User: The target is the DUF488 domain-containing protein from Candidatus Bathyarchaeota archaeon, and the binder is an antibody Fv.

Target, whose residues are written without a prefix: MPIFTTYLSYLKKFDYNPLKIFPTSLESTLIYYVMRDRGNNEVAPDELILAMVKRKDISWESYCRHYEDKLVMPRAQEWMQKRAEESKQGHNVILVCFEKSPQQCHRRLLAEAISKQFGADYKGELTLYQ

Starting design, heavy chain (H:) and light chain (L:), each numbered sequentially: VH: EVQLVESGGGLVKPGGSLKLSCTASGFTFSRYPMSWVRQTPEKRLEWVAFIGHDGLLKYYPDTVKGRFTISRDNAENTLYLQMSSLKSEDTAIYYCARMTRKGMDYWGLGTTLTVSS VL: DIQMTQSPSSLSASLGGRVTITCKASQDIINLLAWYQHKPGKGPRLLIHYTTKLQPGIPSRFSGSGSGRDYSFSISNLEPEDVATYYCLQSKYTFSFGAGTKLELK

Folding the sequences together gives this model.
Amino acid sequence: MPIFTTYLSYLKKFDYNPLKIFPTSLESTLIYYVMRDRGNNEVAPDELILAMVKRKDISWESYCRHYEDKLVMPRAQEWMQKRAEESKQGHNVILVCFEKSPQQCHRRLLAEAISKQFGADYKGELTLYQ
Amino acid sequence: EVQLVESGGGLVKPGGSLKLSCTASGFTFSRYPMSWVRQTPEKRLEWVAFIGHDGLLKYYPDTVKGRFTISRDNAENTLYLQMSSLKSEDTAIYYCARMTRKGMDYWGLGTTLTVSS
Amino acid sequence: DIQMTQSPSSLSASLGGRVTITCKASQDIINLLAWYQHKPGKGPRLLIHYTTKLQPGIPSRFSGSGSGRDYSFSISNLEPEDVATYYCLQSKYTFSFGAGTKLELK
Repeated sequence: MPIFTTYLSYLKKFDYNPLKIFPTSLESTLIYYVMRDRGNNEVAPDELILAMVKRKDISWESYCRHYEDKLVMPRAQEWMQKRAEESKQGHNVILVCFEKSPQQCHRRLLAEAISKQFGADYKGELTLYQ
Repeated sequence: EVQLVESGGGLVKPGGSLKLSCTASGFTFSRYPMSWVRQTPEKRLEWVAFIGHDGLLKYYPDTVKGRFTISRDNAENTLYLQMSSLKSEDTAIYYCARMTRKGMDYWGLGTTLTVSS
Repeated sequence: DIQMTQSPSSLSASLGGRVTITCKASQDIINLLAWYQHKPGKGPRLLIHYTTKLQPGIPSRFSGSGSGRDYSFSISNLEPEDVATYYCLQSKYTFSFGAGTKLELK
């Protein structure tokens, strides 16, 4: 029942193939791209706010607080609950964004929020020794 | 102690406008998203607006979209609801509420809007 | 939109008794359901979120249960301060409240 986070270029090691990530697991692996315009905009950062933090017009702390306001709304809540339920059903759930460091990406904030609110087991960044 | 106090309600004719205020105390207002919720004469509760902690994210249901504008002044610890093109079905007690991922955890006492010819 | 059908619309019960209020959603709301208490002259008060989770300071005689479309809220050992109107709220798609249940003491 784990949730993992990673970045897009790390998935290249598996040819972007969820079957290669956990080859000995009996459960399916579910990959969600949580950057903008990849089908999960309910939990992706708003474009303006993302541009502001990249230009350093706002601090990382301010960006994180803006992002957390978005998670309060029903569409984000529904999205988050569904990922937690998939993890509880035994799937390996992977949240993917662009930035190599989780300290520079919303993926960690999202995974922590899902874990705290809906009880899923967040195991951190995806590693080769899973 | 968390306190939310609404004001600015009154009697307005159809098509008119009114601005509600909500003054917050007992918490760091600028760190919380806020909502307006109304109670109709039939005692039904309806969500009518959401605003992010810094005033940038705003959401409305279709019933009020284009007619109502939520805003906030974090320096004054005050939330606003500007209402225009008012209809008789907008008659209600209006509450402001503090938002969290757990829900609307603190509400004010309400202010009454009556829309009548 | 998601319709919430709350039952009953009103009820009377004795001190020390137990009551149960139900909400049925028009579709599966995946436990995204809260319960509120509303007393005259005050604002609503959040009692329970995510179907079962009590807010801090809410007595354990309040409880919630359910899944899918069907949800219940119970008060045991009724006290005079429990006289109020109770509302469910779904937060899966926008926000929709039940019509409310007015609780009175006999």

Every binding outcome here is read from a predicted interface score, and the structures are computed too, so nothing has been measured.

The first step is H:G52A. H:G52 is in CDR-H2 and only just reaches the target's D69. What does a methyl group do there?

Model: H:G52A comes out behind the starting design in the prediction, by a plain margin, so the start remains the running best. H:A52 now rests against D69, and H:L56 gains M52. In exchange, H:F50 loses V72 and H:L57 loses D69, while H:D54 no longer sits close to the like-charged D69. A likely reason is that even this small side chain takes up room the loop needs, shifting its neighbours.

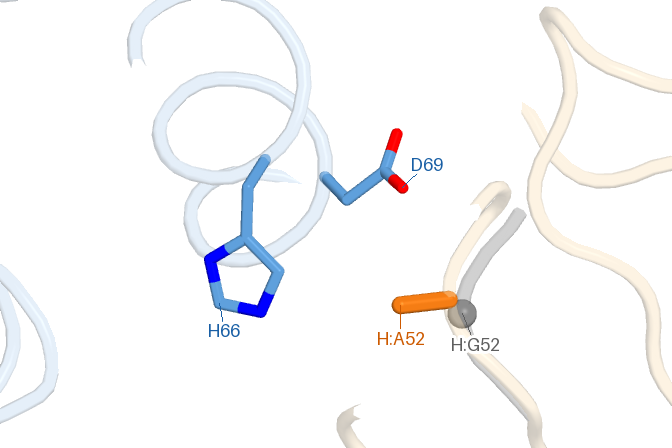
H:G52A in close-up, with the old side chain in gray, the new one in orange and the target's H66 and D69 in blue. Throughout, dashed lines are the polar contacts of just the one model drawn; a bond that most other predictions lack is treated as absent in the text.

User: The next step joins two mutations, H:R101H/L:K53R. H:R101, in CDR-H3, lies against L71, V72 and Q117, and hydrogen-bonds to Q117 through both its backbone and its side chain. L:K53, in CDR-L2, is only marginally in contact with Q117. Does the pair help?

Model: Yes, the pair outperforms the start in silico and becomes the new running best. H:H101 keeps only its packing against Q117, so the heavy chain gives up contacts. On the light chain, the side chain of L:R53 now hydrogen-bonds to the backbone of Q117. That new bond may make up for what H:R101 loses, but the mutations were made together and neither can be given the credit.

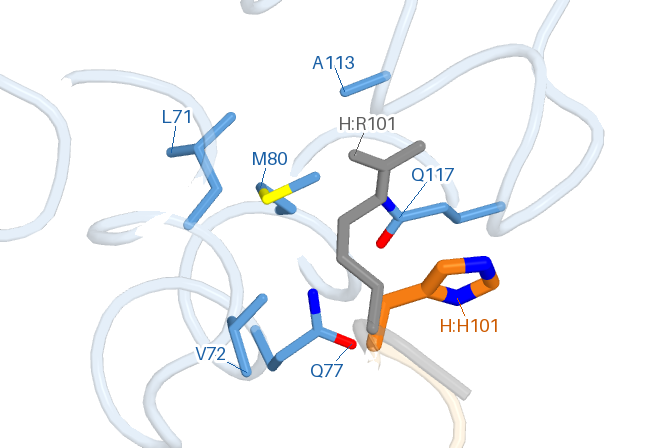
H:R101H beside the target residues L71, V72, Q77, M80, A113 and Q117.

User: On that new running best, the step is H:T100L/L:T94M. H:T100 is in CDR-H3, at the edge of V72, and L:T94 is in CDR-L3, at the edge of P74. Both swaps put a larger, greasier side chain where a small polar one was. What happens?

Model: The double mutant is predicted to destabilize the complex by a large margin, and the running best is kept. The model finds no placement of this variant on the target that can be trusted, so there are no new contacts to read. The added bulk or greasiness may be poorly tolerated, but the result can't say at which of the two positions.

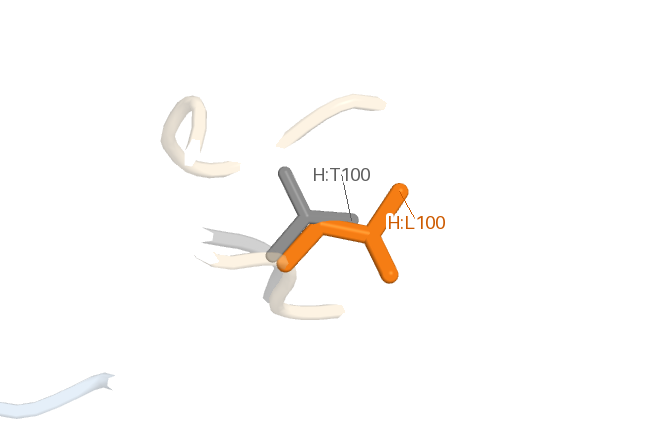
H:T100L in close-up, with no target residue near enough to be drawn.

User: Next is L:K92S. L:K92, in CDR-L3, lies against E78 and forms a salt bridge with it. Serine is short and uncharged, so that salt bridge has to go. Is it missed?

Model: Not in the prediction: L:K92S comes out plainly ahead and is carried forward, joining H:H101 and L:R53 in the running best. L:S92 makes a hydrogen bond to E78, so a polar link to the acid survives without the charge. Perhaps the small side chain suits this spot better than the long lysine, though the contacts alone don't explain why losing a salt bridge should help.

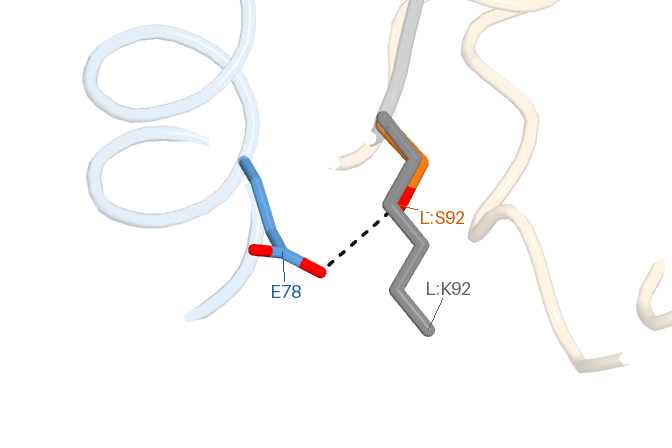
L:K92S facing E78 on the target.

User: The next step is L:Y50N/L:T94E. L:Y50, in CDR-L2, sets its aromatic ring against Q81 and F118. L:T94 is still at the edge of P74. Does losing the ring cost anything?

Model: Overall, the double mutant is predicted to be about level with the running best, which therefore stays as it was. L:N50 has only slight contact with Q117 and F118, and L:E94 is as marginal to P74 as the threonine was. Elsewhere, H:L57 reaches D46 and L:L32 reaches Q81, which may offset the lost ring contacts. Because the two changes came together, a small cost from one could also be hidden by the other.

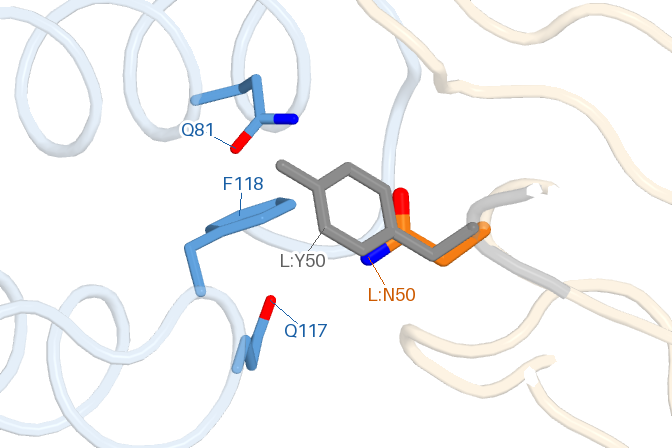
L:Y50N near Q81, Q117 and F118 of the target.

User: Now H:P33M. H:P33 is in CDR-H1 and has light contact with D69 and V72. Methionine is longer and flexible, so it could reach further. Does it?

Model: It reaches further, yet it underperforms the running best in silico by a wide margin and is dropped. H:M33 lies against D69, V72 and M73, and H:H53, H:L57 and H:M99 also pick up contacts, with H66, D46 and V72 respectively. The losses are H:W47 from M73, H:F50 from V72 and L:S91 from P74. The longer side chain probably crowds the two heavy-chain aromatics away from the target's hydrophobic patch, so a gain in contacts at one residue isn't a gain for the interface.

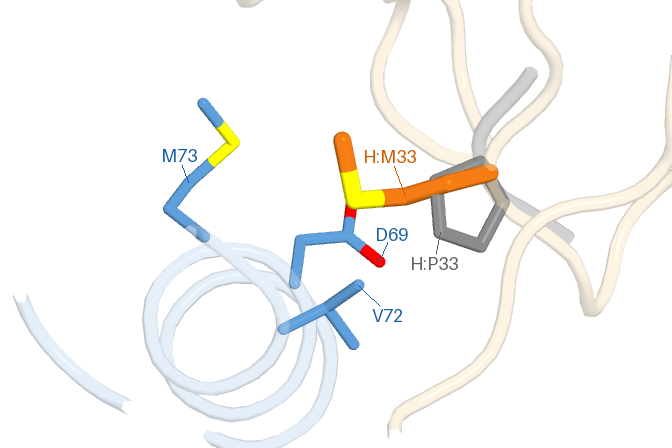
H:P33M with the target's D69, V72 and M73.

User: The next step returns to CDR-H2 with H:G52E. The glycine is still barely within reach of D69, and the newcomer carries a negative charge. How does that go?

Model: H:G52E is predicted to destabilize the complex strongly, so H:G52 stays. H:E52 does form a hydrogen bond to H66 and lies against H66 and D69, but its charge sits close to D69, which is also negative. H:L57 trades D69 for D46 and I49, H:H53 gains H66, and H:W47 loses M73. Repulsion between the two acids is a likely part of the cost, on top of the extra size.

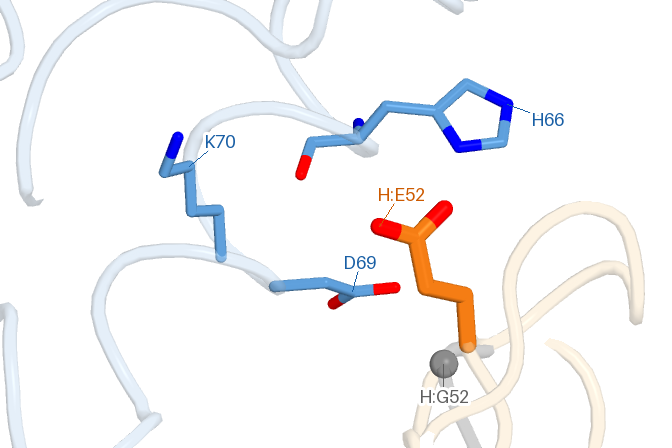
H:G52E near H66, D69 and K70 on the target.

User: The same glycine changes again, this time with a neighbour: H:F50L/H:G52Y. H:F50, also in CDR-H2, lies against V72 and M73. So a ring is removed at one position and added two residues along. What is the outcome?

Model: The pair falls far behind the running best in the prediction and isn't kept. The model offers no dependable placement for this variant, so its contacts can't be compared. A bulky tyrosine at position 52 would fit the pattern of the alanine and glutamate variants, but the loss of the H:F50 ring could matter as much, and this step can't separate them.

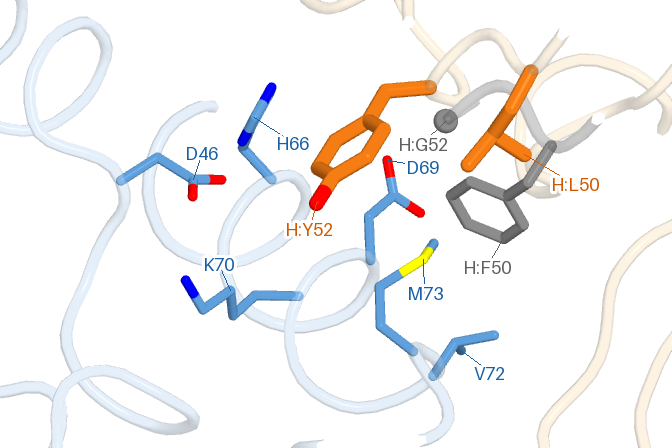
H:G52Y and H:F50L with D46, H66, D69, K70, V72 and M73 of the target.

User: Next, H:D54W. H:D54 is in CDR-H2 with its negative charge close to D69, which looks unfavourable. Does replacing it with a large, uncharged aromatic bring relief?

Model: No, H:D54W is predicted to destabilize the complex by a large margin, and H:D54 remains. H:W54 turns to I58 and S62 instead. H:M99 gains V72, but H:W47 loses M73, H:F50 loses V72, and the backbone of L:I30 loses its hydrogen bond to Q81. The tryptophan is probably too large for this spot, and removing the like charge doesn't make up for the contacts lost across both chains.

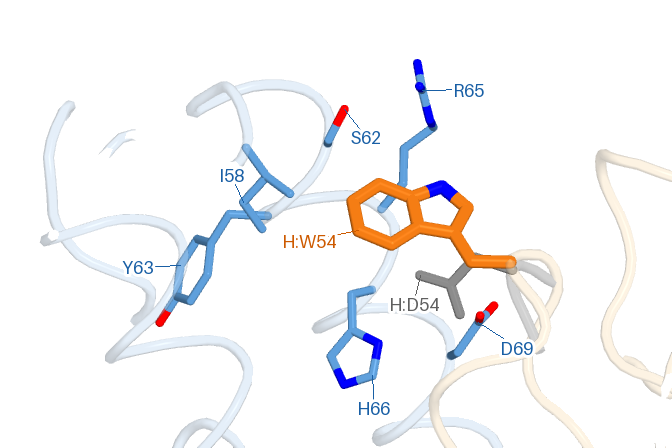
H:D54W with the target residues I58, S62, Y63, R65, H66 and D69.

User: The next step is H:H53R/H:H101Q. H:H53, in CDR-H2, lies against R65 and D69 and hydrogen-bonds to D69 through both backbone and side chain. H:H101 rests on Q117. Arginine ought to like the acids here, so does the pair gain?

Model: It comes out behind the running best, plainly though not drastically, and is set aside. H:R53 looks rich in contacts: salt bridges with E68 and D69, a side-chain hydrogen bond to the backbone of R65, and the backbone bond to D69 retained. H:Q101 still rests on Q117, and L:F95 gains M73. One possible cost is that H:R53 also brings its positive charge up against R65, but the step doesn't show which mutation does the harm.

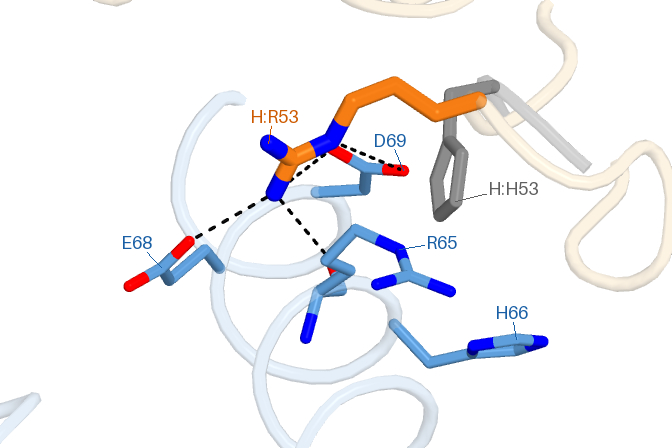
H:H53R among R65, H66, E68 and D69 of the target.

User: Now the light chain, with L:Y93G. L:Y93, in CDR-L3, lies against R75 and hydrogen-bonds to it. Glycine has no side chain to do either. Is that a loss?

Model: It is predicted to stabilize the complex, by a plain margin, and L:G93 joins the running best. The contacts with R75 disappear, but the backbone of L:G93 now hydrogen-bonds to the backbone of P74, and H:L57 gains D46. Removing the bulky side chain may let the loop come close enough for that backbone pairing.

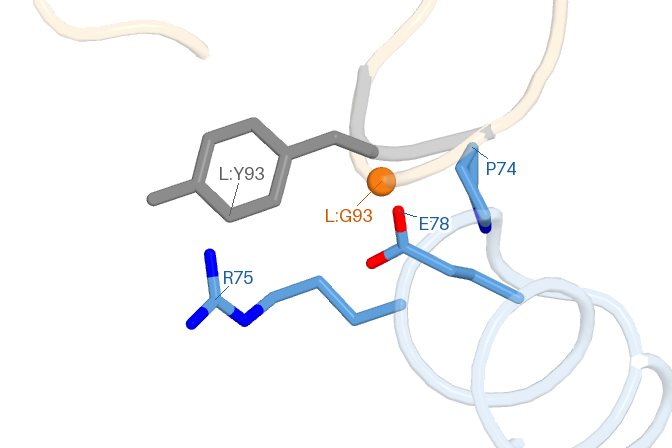
L:Y93G with P74, R75 and E78 of the target.

User: The next step changes that new glycine, together with CDR-H3: H:H101D/L:G93R. L:G93 holds the backbone bond to P74, and H:H101 rests on Q117. Can an arginine improve on the glycine?

Model: Not in this combination, which underperforms the running best in silico by a plain margin, so both residues revert. L:R93 lies against E78, but the backbone bond to P74 is gone. H:D101 stays in contact with Q117. The lost backbone bond is a plausible cause, though the aspartate could share the blame.

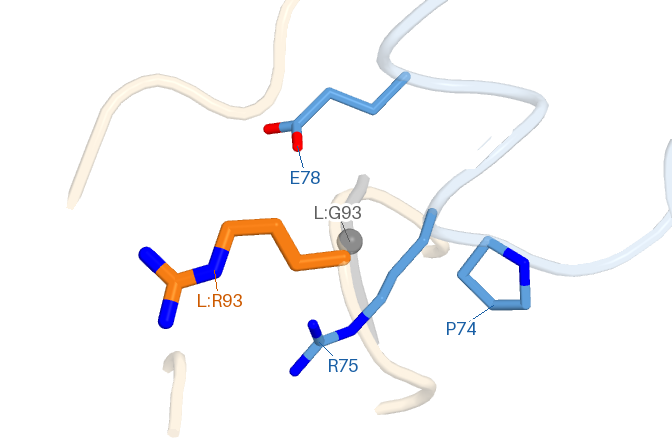
L:G93R with the target's P74, R75 and E78.

User: Next is L:F95Y. L:F95, in CDR-L3, sets its ring against P74, and tyrosine only adds a hydroxyl. Does that register?

Model: Hardly: L:F95Y is predicted to be about even with the running best, which is left unchanged. L:Y95 still lies against P74, while H:F50 loses V72. Both rings can cover the proline, which probably explains why so little changes.

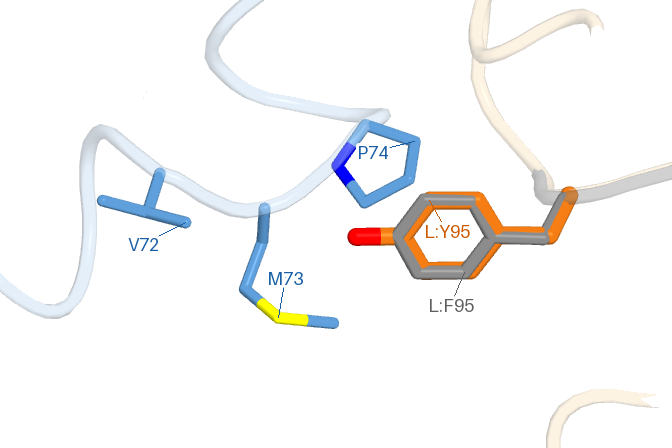
L:F95Y with V72, M73 and P74 of the target.

User: And H:M99H? H:M99 is in CDR-H3 and lies against V72. Histidine is more polar, so does it suit a valine less well?

Model: The prediction shows no real difference, and H:M99 is retained. H:H99 also rests against V72, and H:L57 loses D46. Both side chains are large enough to cover the valine, which may be what counts here.

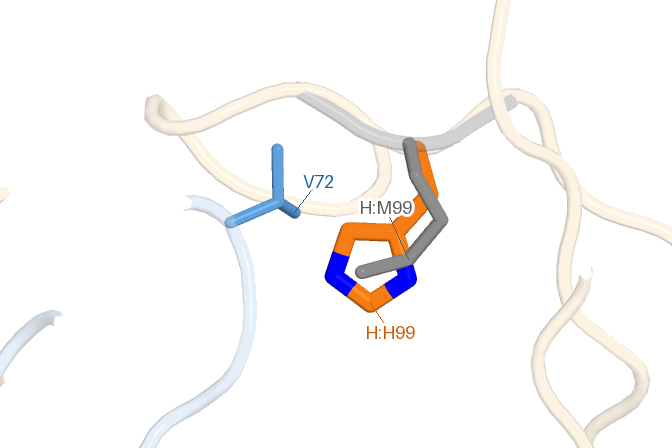
H:M99H with V72 of the target.

User: Which design stands as the best overall?

Model: It is the one reached with L:Y93G, which carries H:R101H, L:K53R, L:K92S and L:Y93G. It is predicted to be far ahead of the starting design.

Best design, heavy and light chains: VH: EVQLVESGGGLVKPGGSLKLSCTASGFTFSRYPMSWVRQTPEKRLEWVAFIGHDGLLKYYPDTVKGRFTISRDNAENTLYLQMSSLKSEDTAIYYCARMTHKGMDYWGLGTTLTVSS VL: DIQMTQSPSSLSASLGGRVTITCKASQDIINLLAWYQHKPGKGPRLLIHYTTRLQPGIPSRFSGSGSGRDYSFSISNLEPEDVATYYCLQSSGTFSFGAGTKLELK

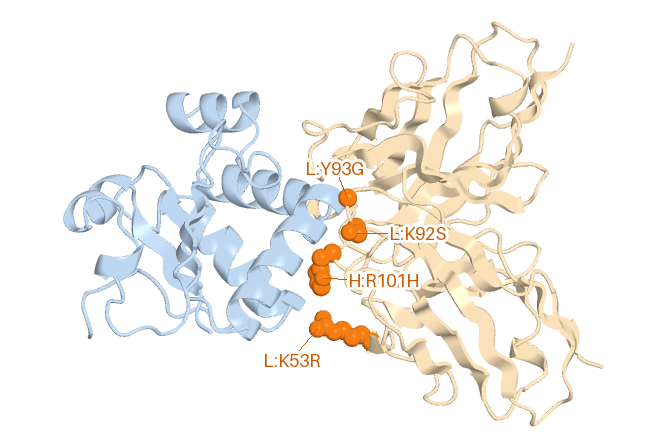
The whole complex of the best design, with the target in pale blue, the binder in pale orange and the side chains that differ from the start as orange spheres.

User: So what does this target want from a binder?

Model: The predictions favor a heavy chain that covers the hydrophobic patch at V72 and M73. H:W47, H:F50, H:Y59 and H:M99 do this in the best design. Position 99 accepts methionine or histidine, whereas H:F50 was changed only alongside H:G52Y, so its own weight is unproven.

Beside that patch, CDR-H2 needs a close fit around H66 and D69. Glycine is favored at H:52, since alanine is worse and glutamate far worse. Keep H:D54, which hydrogen-bonds to H66 in the best design, and avoid tryptophan there. H:H53 bonds to D69 and is the safer choice, although arginine was tried only with a second change. In CDR-H1, the compact H:P33 is strongly favored over methionine.

On the light chain, small residues are favored where CDR-L3 meets P74 and E78: serine at L:92 for a polar link to E78, and glycine at L:93 for the backbone bond to P74. An aromatic at L:95 covers P74, with or without a hydroxyl. Around Q117, H:H101 with L:R53 is a favored pair, but their separate shares are unknown. L:Y50 looks replaceable, with the same caution.

Above all, avoid judging a mutation by its own new contacts. H:P33M and H:G52E both gain some, yet are predicted to weaken the complex badly while contacts elsewhere are lost.